Interviewer: The target is the 3-hydroxyacyl-ACP dehydratase FabZ from Nitrospinota: MSQDFLKYIPHRPPFLFVDRVIEETDDTIKTLKKIDPNEPFFAGHYPGSPIMPGVLIFESIFQAGAIMMGKRIATESRIPVLTRVNNIKLKHAVYPGDTMKIEVTLKDLVSTAAYMSGKASVNGKIAVTLEFSAMLIEKTR

The starting antibody Fv is: VH: QVQLQESGPGLVKPSQTLSLTCSFSGFSISSSSFSAGWIRQPSGKGLEWLAHIVFYGYTSYNPSLKSRLTISKDTSKNQVSLKITSVTAADTAVYFCAHQNMLKGQLAYWGQGTLVTVSS VL: DIQMTQSTSSLSASVGDRVTITCRASQSIVLYLNWYQQKPGKAVKLLIYYASSLQSGVPSRFSGSGSGTDYTLTISSLQQEDFATYFCQQSFDSTYTFGQGTKLEIK

Computed backbone of the complex, before any changes:
Amino acid sequence: MSQDFLKYIPHRPPFLFVDRVIEETDDTIKTLKKIDPNEPFFAGHYPGSPIMPGVLIFESIFQAGAIMMGKRIATESRIPVLTRVNNIKLKHAVYPGDTMKIEVTLKDLVSTAAYMSGKASVNGKIAVTLEFSAMLIEKTR
Amino acid sequence: QVQLQESGPGLVKPSQTLSLTCSFSGFSISSSSFSAGWIRQPSGKGLEWLAHIVFYGYTSYNPSLKSRLTISKDTSKNQVSLKITSVTAADTAVYFCAHQNMLKGQLAYWGQGTLVTVSS
Amino acid sequence: DIQMTQSTSSLSASVGDRVTITCRASQSIVLYLNWYQQKPGKAVKLLIYYASSLQSGVPSRFSGSGSGTDYTLTISSLQQEDFATYFCQQSFDSTYTFGQGTKLEIK
């Protein structure tokens, strides 16, 4: 398994929601993230009743997609920017101590736009599904 | 200013239960940012993490010692406690408590440590 | 669980030397690596977190680097007060394992 996925994305602790890449094909990526009980977002979400914020589950999916796309554009000056998120379904909560498995599938790549579907699961149960797209843009200063 | 002070029995006989207390000052352990752990150091040896407790009560333990360890908190006394059952001479060490800041696993504030000797 | 290895248990250096201390993890810890300083009779002090971030109040001569399984702590110009034992610690998983320590002795 690759341990150097960090070279394909700019995300770093504490805003890194990928622990490792467990599988990659031409059009799919699978990643893992252990949800540490000591993550700072549990202090506020929700006090006394810790539940992983749904938007951070989405972020883990987006970071997995960014790794997959980053390999395709590793030699370019452009960056992927999220453009749309559609059909979000939140089916089950994610709790402290859970391990999330993320799967992202590249559905279509048209010029500079990538269309993807994403899924997060815990112990075989789907927590989140969504669709999203990203576009390559030139870096701004 | 956050300060931590360990308190323990000094001497414990083999097979007994070791009880340790960490008292906090300058910080309330009922705060939603609270997290604390226990670490020990046998004479001339390295640091060994024992247990960890977070604000909402989640606990984790060193897997090799888990069956003998209990970490708990008492918010009314602003204290965190550790119990180690069935002690042996191998449990002789300096015991530290440490407070984690808001970033996971980073032990930013430590007590001075308290020596516990297990001897018959 | 994740083992942390500091292969050098003791080293000697002179004031002004550049010193490096190494730490190896049994698996990738994705930059979740912290460094601590321990002096006799003093509270343990956090120096570096997330592999390379300097804790507030720590002198700039201390720096950290590394990725994956291999990490280093560097003291760019050793001072008298830097005589201590240095520990690495992983915070990647919830077992928070420490290395065995490296004792730095000033000649």

Where do they meet?

Designer: Mainly along target residues K33 to P50, and around P13 and D19. Every structure and outcome here is computed, with nothing measured. Antibody residues carry HC or LC for heavy or light chain, unprefixed residues are the target's, and numbering runs sequentially along each chain.

Interviewer: What comes of HC V54->L with HC Y56->N?

Designer: The valine rests on N38, while the tyrosine hydrogen-bonds to the P37 backbone and lies against P37, P50 and P96. The modelled interaction gets much weaker, with no reliable pose. Asparagine probably cannot cover those prolines as a ring does.

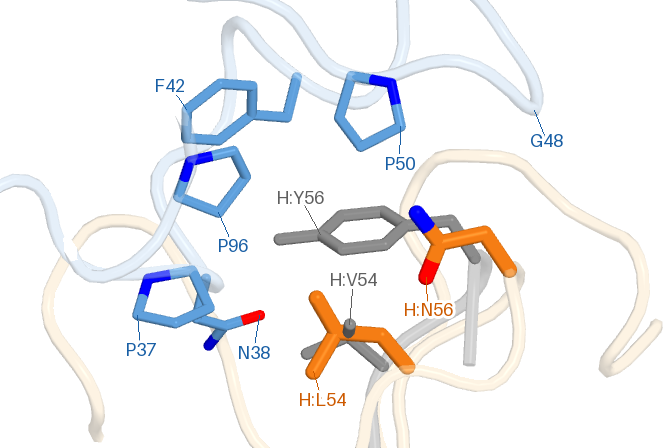
HC Y56->N and HC V54->L are overlaid on the earlier pose near P37, N38 and P50, with old side chains gray, new ones orange and target residues blue. Each close-up shows one of several predicted models, with close polar atoms joined by dashes; a bond that most other predictions lack is treated as absent in the text.

Interviewer: And HC V54->A with LC F92->M?

Designer: The originals touch N38 and D19, respectively. Predicted binding falls sharply, and the pose becomes uncertain. Either substitution might loosen the fit.

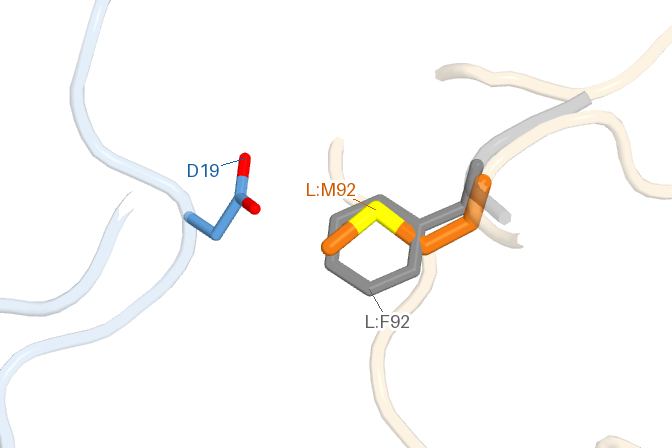
LC F92->M is overlaid on the earlier pose beside D19.

Interviewer: How about HC F34->I, HC Q100->L, HC L103->Y and LC Y96->R?

Designer: HC F34 has no steady contact, HC Q100 hydrogen-bonds to N38, HC L103 grazes P14, and LC Y96 hydrogen-bonds to D36. This variant is far weaker in the model and cannot be placed confidently. Disturbing both polar contacts may contribute.

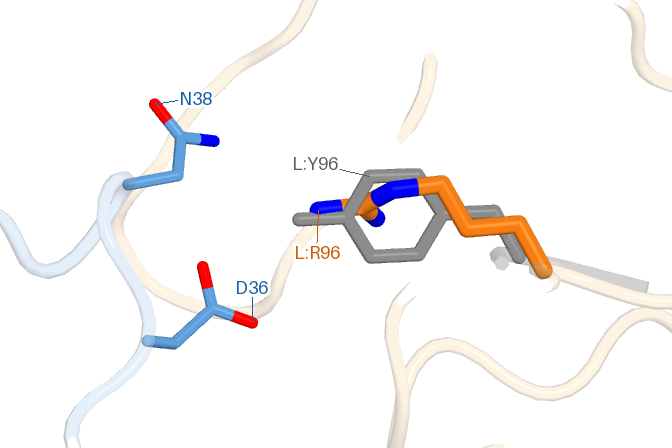
LC Y96->R appears on the earlier pose near D36 and N38.

Interviewer: What about LC L31->Y, LC Y50->S, LC F92->Y and LC S94->G?

Designer: In order, the originals meet L6 and P13, P13 and P14, D19, and faintly D36. The modelled interaction weakens greatly, leaving no dependable pose. Redistributing bulk around P13 may spoil the fit.

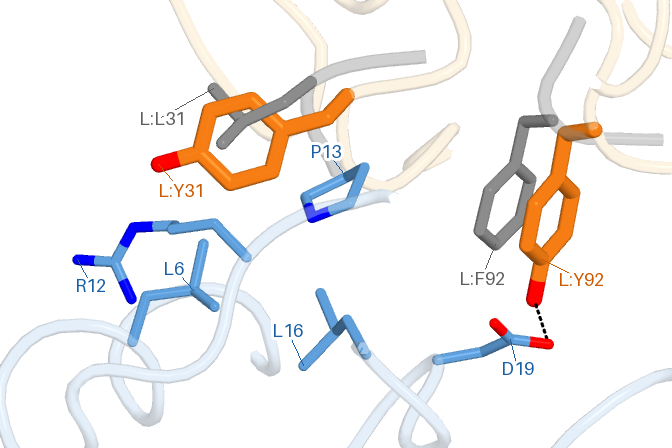
LC L31->Y and LC F92->Y are shown with L6, P13 and D19.

Interviewer: Take HC Q100->H, HC K104->R, LC S28->T and LC F92->K.

Designer: The glutamine bonds to N38, the lysine forms salt bridges with D36 and E39, the serine touches Q3, and the phenylalanine touches D19. The computed interaction gets weaker. Most of those contacts survive and others appear nearby, but histidine only brushes N38, a possible cause.

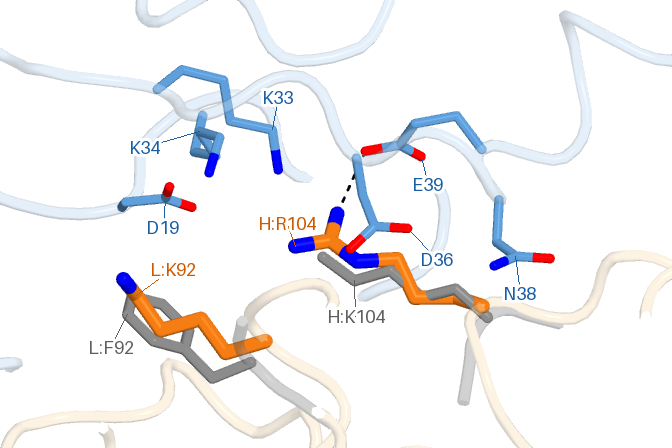
HC K104->R and LC F92->K are shown with D19, D36 and E39.

Interviewer: What follows from HC S32->Y, HC S35->F, LC Y32->K and LC Y96->E?

Designer: The serines contact A43 and N38, and the tyrosines P13 and D36. A much weaker interaction is predicted, without a trustworthy pose. Glutamate may repel D36, and lysine seems ill suited to nonpolar P13.

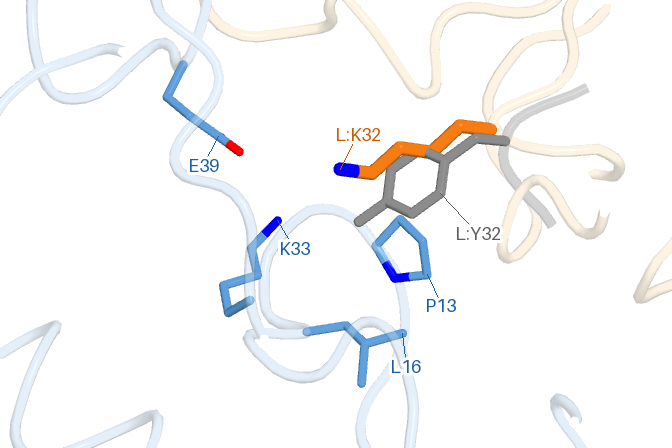
LC Y32->K is shown with P13, L16, K33 and E39.

Interviewer: And HC S32->T, HC A36->S, HC M102->I and LC L31->V?

Designer: HC S32 sits against A43, HC A36 has no steady partner, HC M102 skims P40 and A43, and LC L31 meets L6 and P13. The modelled interaction gets stronger, making this the working design. Threonine keeps A43 and valine keeps P13, while HC H52 gains a hydrogen bond to N38 and LC V30 reaches D19. These modest changes may help neighbours settle.

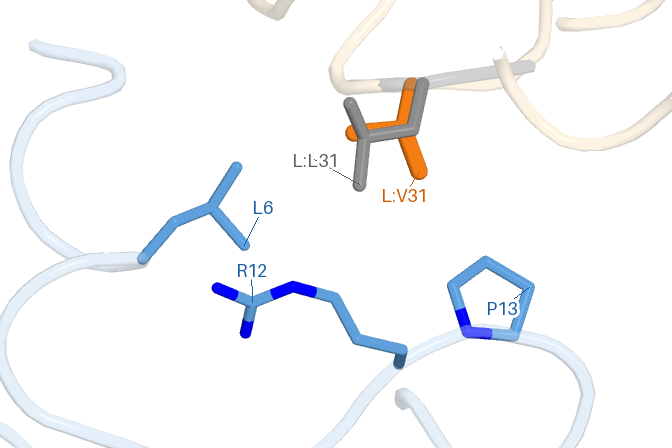
LC L31->V is shown with L6, R12 and P13.

Interviewer: How do HC S35->A, HC Y56->R and HC Y58->V fare?

Designer: The serine bonds to N38, both tyrosines lie against P37, and HC Y56 also covers P50. Predicted binding is far weaker, with the pose unresolved. Removing both rings plausibly strips the prolines of their flat partners.

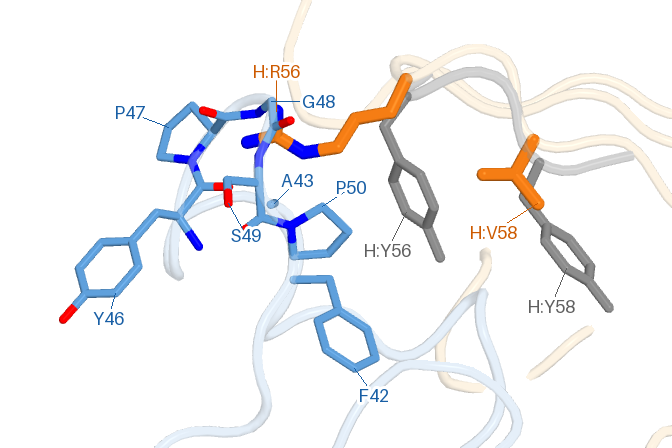
HC Y56->R and HC Y58->V are overlaid on the earlier pose near F42, P47 and P50.

Interviewer: What about just HC L103->Y and LC Y96->R?

Designer: The leucine grazes P14, and the tyrosine now only brushes D36 and N38. The modelled interaction is about unchanged, so the working design stays. Arginine forms a salt bridge with D36, perhaps offset by the cost of shedding water.

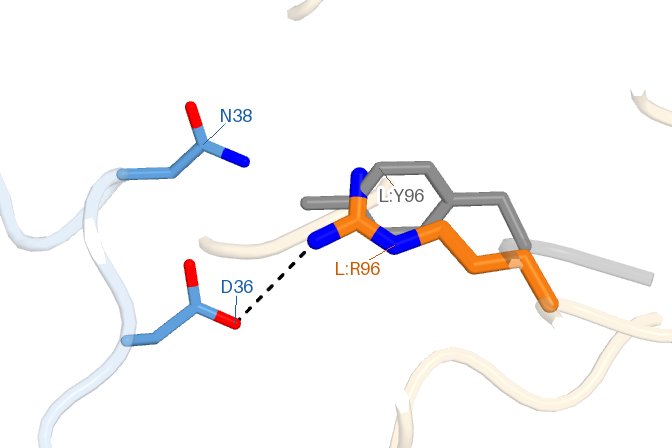
LC Y96->R is shown beside D36 and N38.

Interviewer: And LC Y50->F with LC Y96->F?

Designer: The first tyrosine rests on P13, and the second lightly touches D36 and N38. Removing both hydroxyls weakens the modelled interaction. LC F50 keeps P13, but LC F96 has no steady contact, suggesting that position prefers a polar tip.

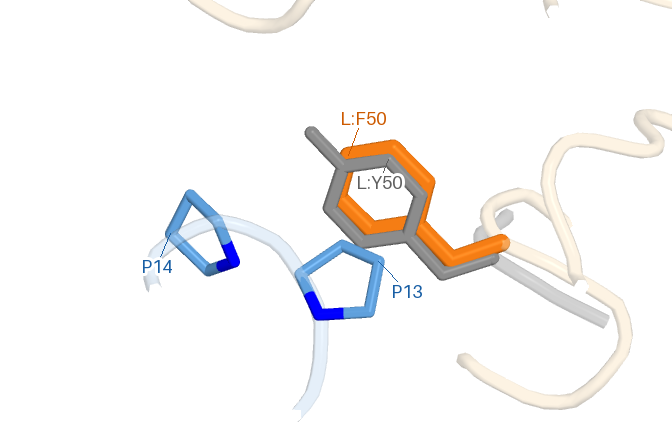
LC Y50->F is shown beside P13 and P14.

Interviewer: What happens with HC S35->Y and HC Y58->F?

Designer: The serine hydrogen-bonds to N38, and the tyrosine leans on P37. Predicted strength holds roughly level, and neither is kept. Phenylalanine still covers P37, so its ring seems sufficient. HC Y35 presses against N38 and HC T32 reaches P47, perhaps compensating for lost hydrogen bonds to N38.

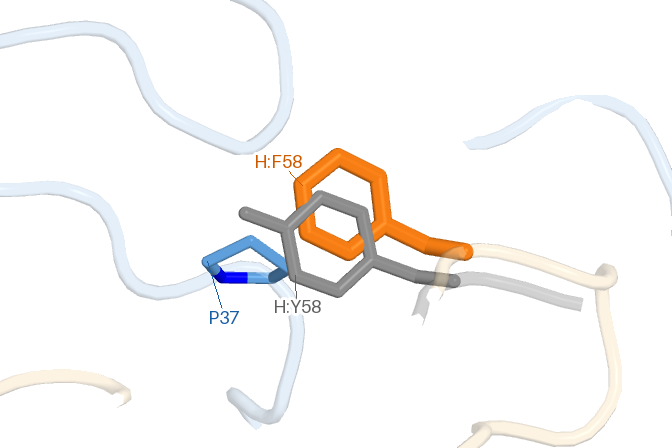
HC Y58->F is shown beside P37.

Interviewer: Take HC Q100->M, HC L103->Y and HC Q106->A.

Designer: HC Q100 bonds to N38, HC L103 skims P14, and HC Q106 has no steady partner. The model gives a stronger interaction, and this becomes the working design. Methionine lies against N38 and tyrosine against P40. HC T32 bonds to the A43 backbone and, with HC F55, meets P47. Broader packing probably helps, though no substitution can be credited alone.

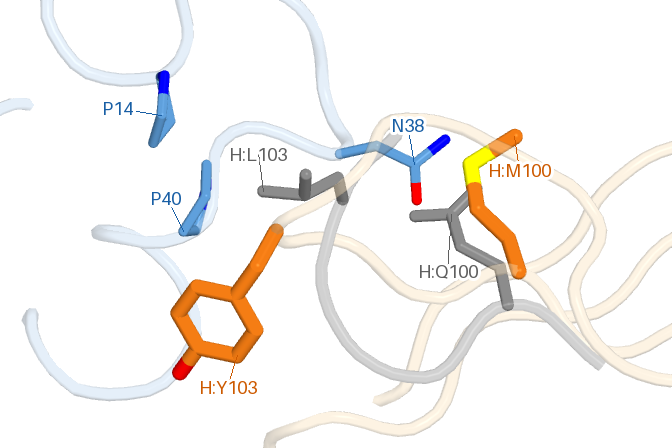
HC L103->Y and HC Q100->M are shown with P14, N38 and P40.

Interviewer: How about HC M100->T with LC F92->L?

Designer: The methionine contacts N38, and the phenylalanine D19 and K34. The modelled interaction becomes much weaker. Threonine hardly reaches N38, leucine keeps only D19, and the new A43 bond and P47 contacts vanish. Shorter side chains may unseat neighbouring loops.

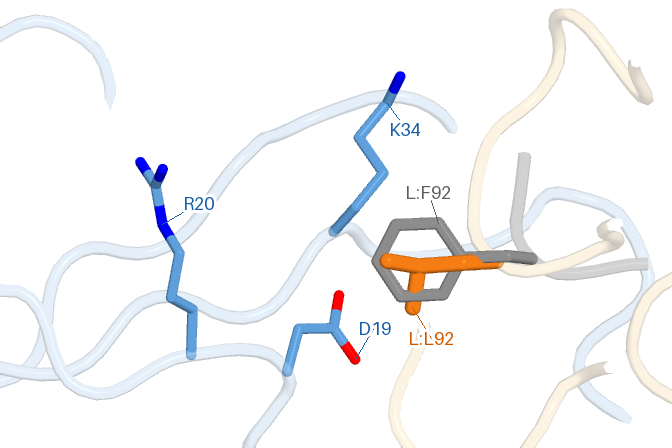
LC F92->L is shown with D19, R20 and K34.

Interviewer: And HC S35->T, HC F55->H, HC Y56->S and LC Y50->E?

Designer: The serine bonds to N38, while the rings cover, in order, P47, the F42, P50 and P96 patch, and P13. Computed binding drops steeply, and no convincing pose emerges. More polar replacements probably suit these nonpolar surfaces poorly.

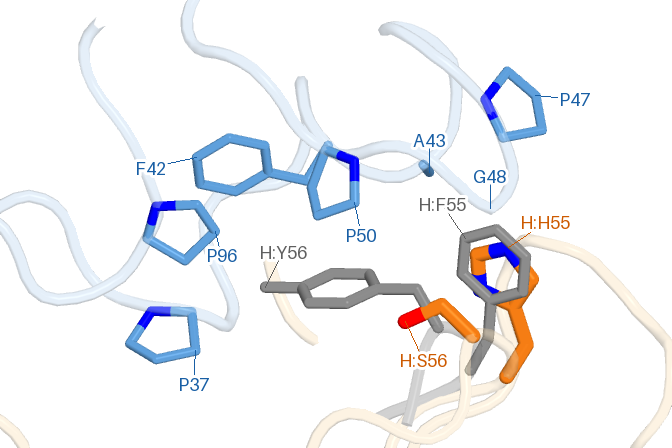
HC Y56->S and HC F55->H appear on the earlier pose near F42, P47 and P50.

Interviewer: What comes of LC T95->P with LC Y96->R?

Designer: The threonine has no steady contact, and the tyrosine now hydrogen-bonds to N38. The modelled interaction strengthens, so both join the working design. Arginine makes a salt bridge with D36, HC F55 gains F42, and HC Y56 regains packing against P37, although HC H52 loses its N38 bond. Since an earlier variant made this bridge without a gain, proline may help by stiffening the loop, but the surrounding sequence also differs.

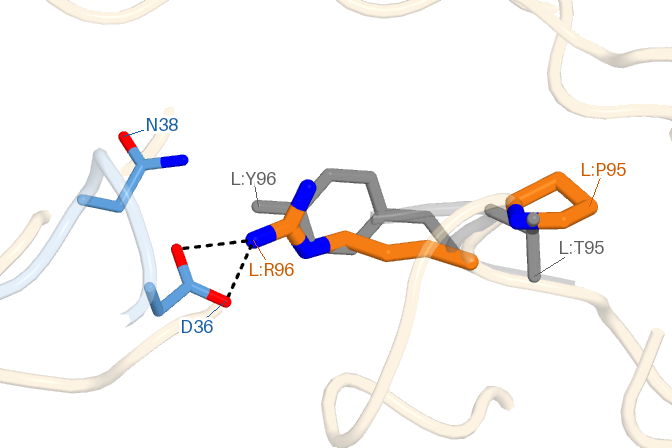
LC Y96->R and LC T95->P are shown with D36 and N38.

Interviewer: What about HC S35->T, HC I102->Q and LC D93->F?

Designer: The originals contact N38, P40 and K34, respectively. The prediction is a far weaker interaction. Threonine and glutamine both hydrogen-bond to N38, but phenylalanine leaves K34, and the A43 bond and P47 contacts disappear. Those losses apparently outweigh the extra bonding.

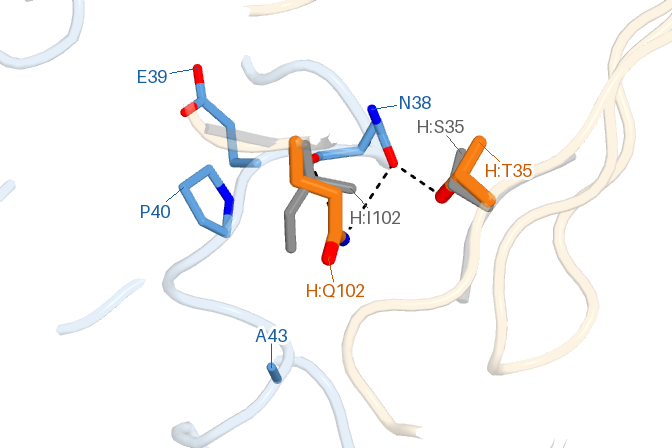
HC I102->Q and HC S35->T are shown with N38, P40 and A43.

Interviewer: And HC T32->S with HC F55->H?

Designer: Both originals touch A43 and P47, and the phenylalanine also meets F42. Modelled strength barely moves, so the working design stands. Serine keeps the A43 backbone bond, histidine makes only glancing contacts, and both lose P47. The contacts do not explain why this costs so little.

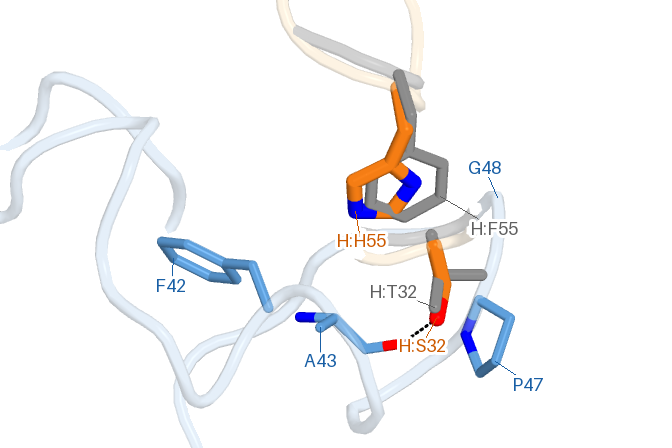
HC F55->H and HC T32->S are shown with F42, A43 and P47.

Interviewer: Which design comes out best overall?

Designer: The one carrying HC S32->T, HC A36->S, HC Q100->M, HC M102->I, HC L103->Y, HC Q106->A, LC L31->V, LC T95->P and LC Y96->R. Its modelled interaction is far stronger than the starting one, with a confidently predicted interface: VH: QVQLQESGPGLVKPSQTLSLTCSFSGFSISSTSFSSGWIRQPSGKGLEWLAHIVFYGYTSYNPSLKSRLTISKDTSKNQVSLKITSVTAADTAVYFCAHMNIYKGALAYWGQGTLVTVSS VL: DIQMTQSTSSLSASVGDRVTITCRASQSIVVYLNWYQQKPGKAVKLLIYYASSLQSGVPSRFSGSGSGTDYTLTISSLQQEDFATYFCQQSFDSPRTFGQGTKLEIK

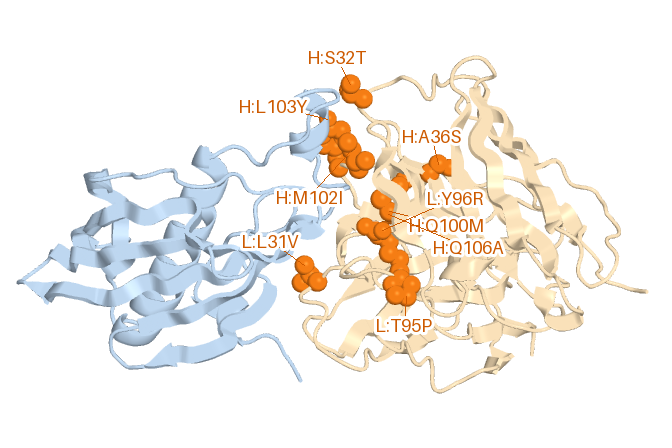
The whole complex shows the target in pale blue, the binder in pale orange and the substituted side chains as orange spheres.

Interviewer: So what does this target want from a binder?

Designer: The predictions favor rings and other nonpolar side chains against its prolines: HC Y56 and an aromatic HC 58 around P37, HC I102 and HC Y103 on P40, and LC V31, LC Y32 and LC Y50 on P13. They also favor a small hydroxyl residue at HC 32 for the A43 backbone, HC S35 and the long, flexible HC M100 beside N38, LC F92 against D19, and LC R96 facing D36 with LC P95 alongside.

They argue against replacing the rings at HC 56 or LC 92, shortening HC M100, or putting charge against P13 or an acid near D36, though each warning comes from combined substitutions. An added hydrogen bond or salt bridge does not guarantee stronger predicted binding, especially when packing elsewhere is lost.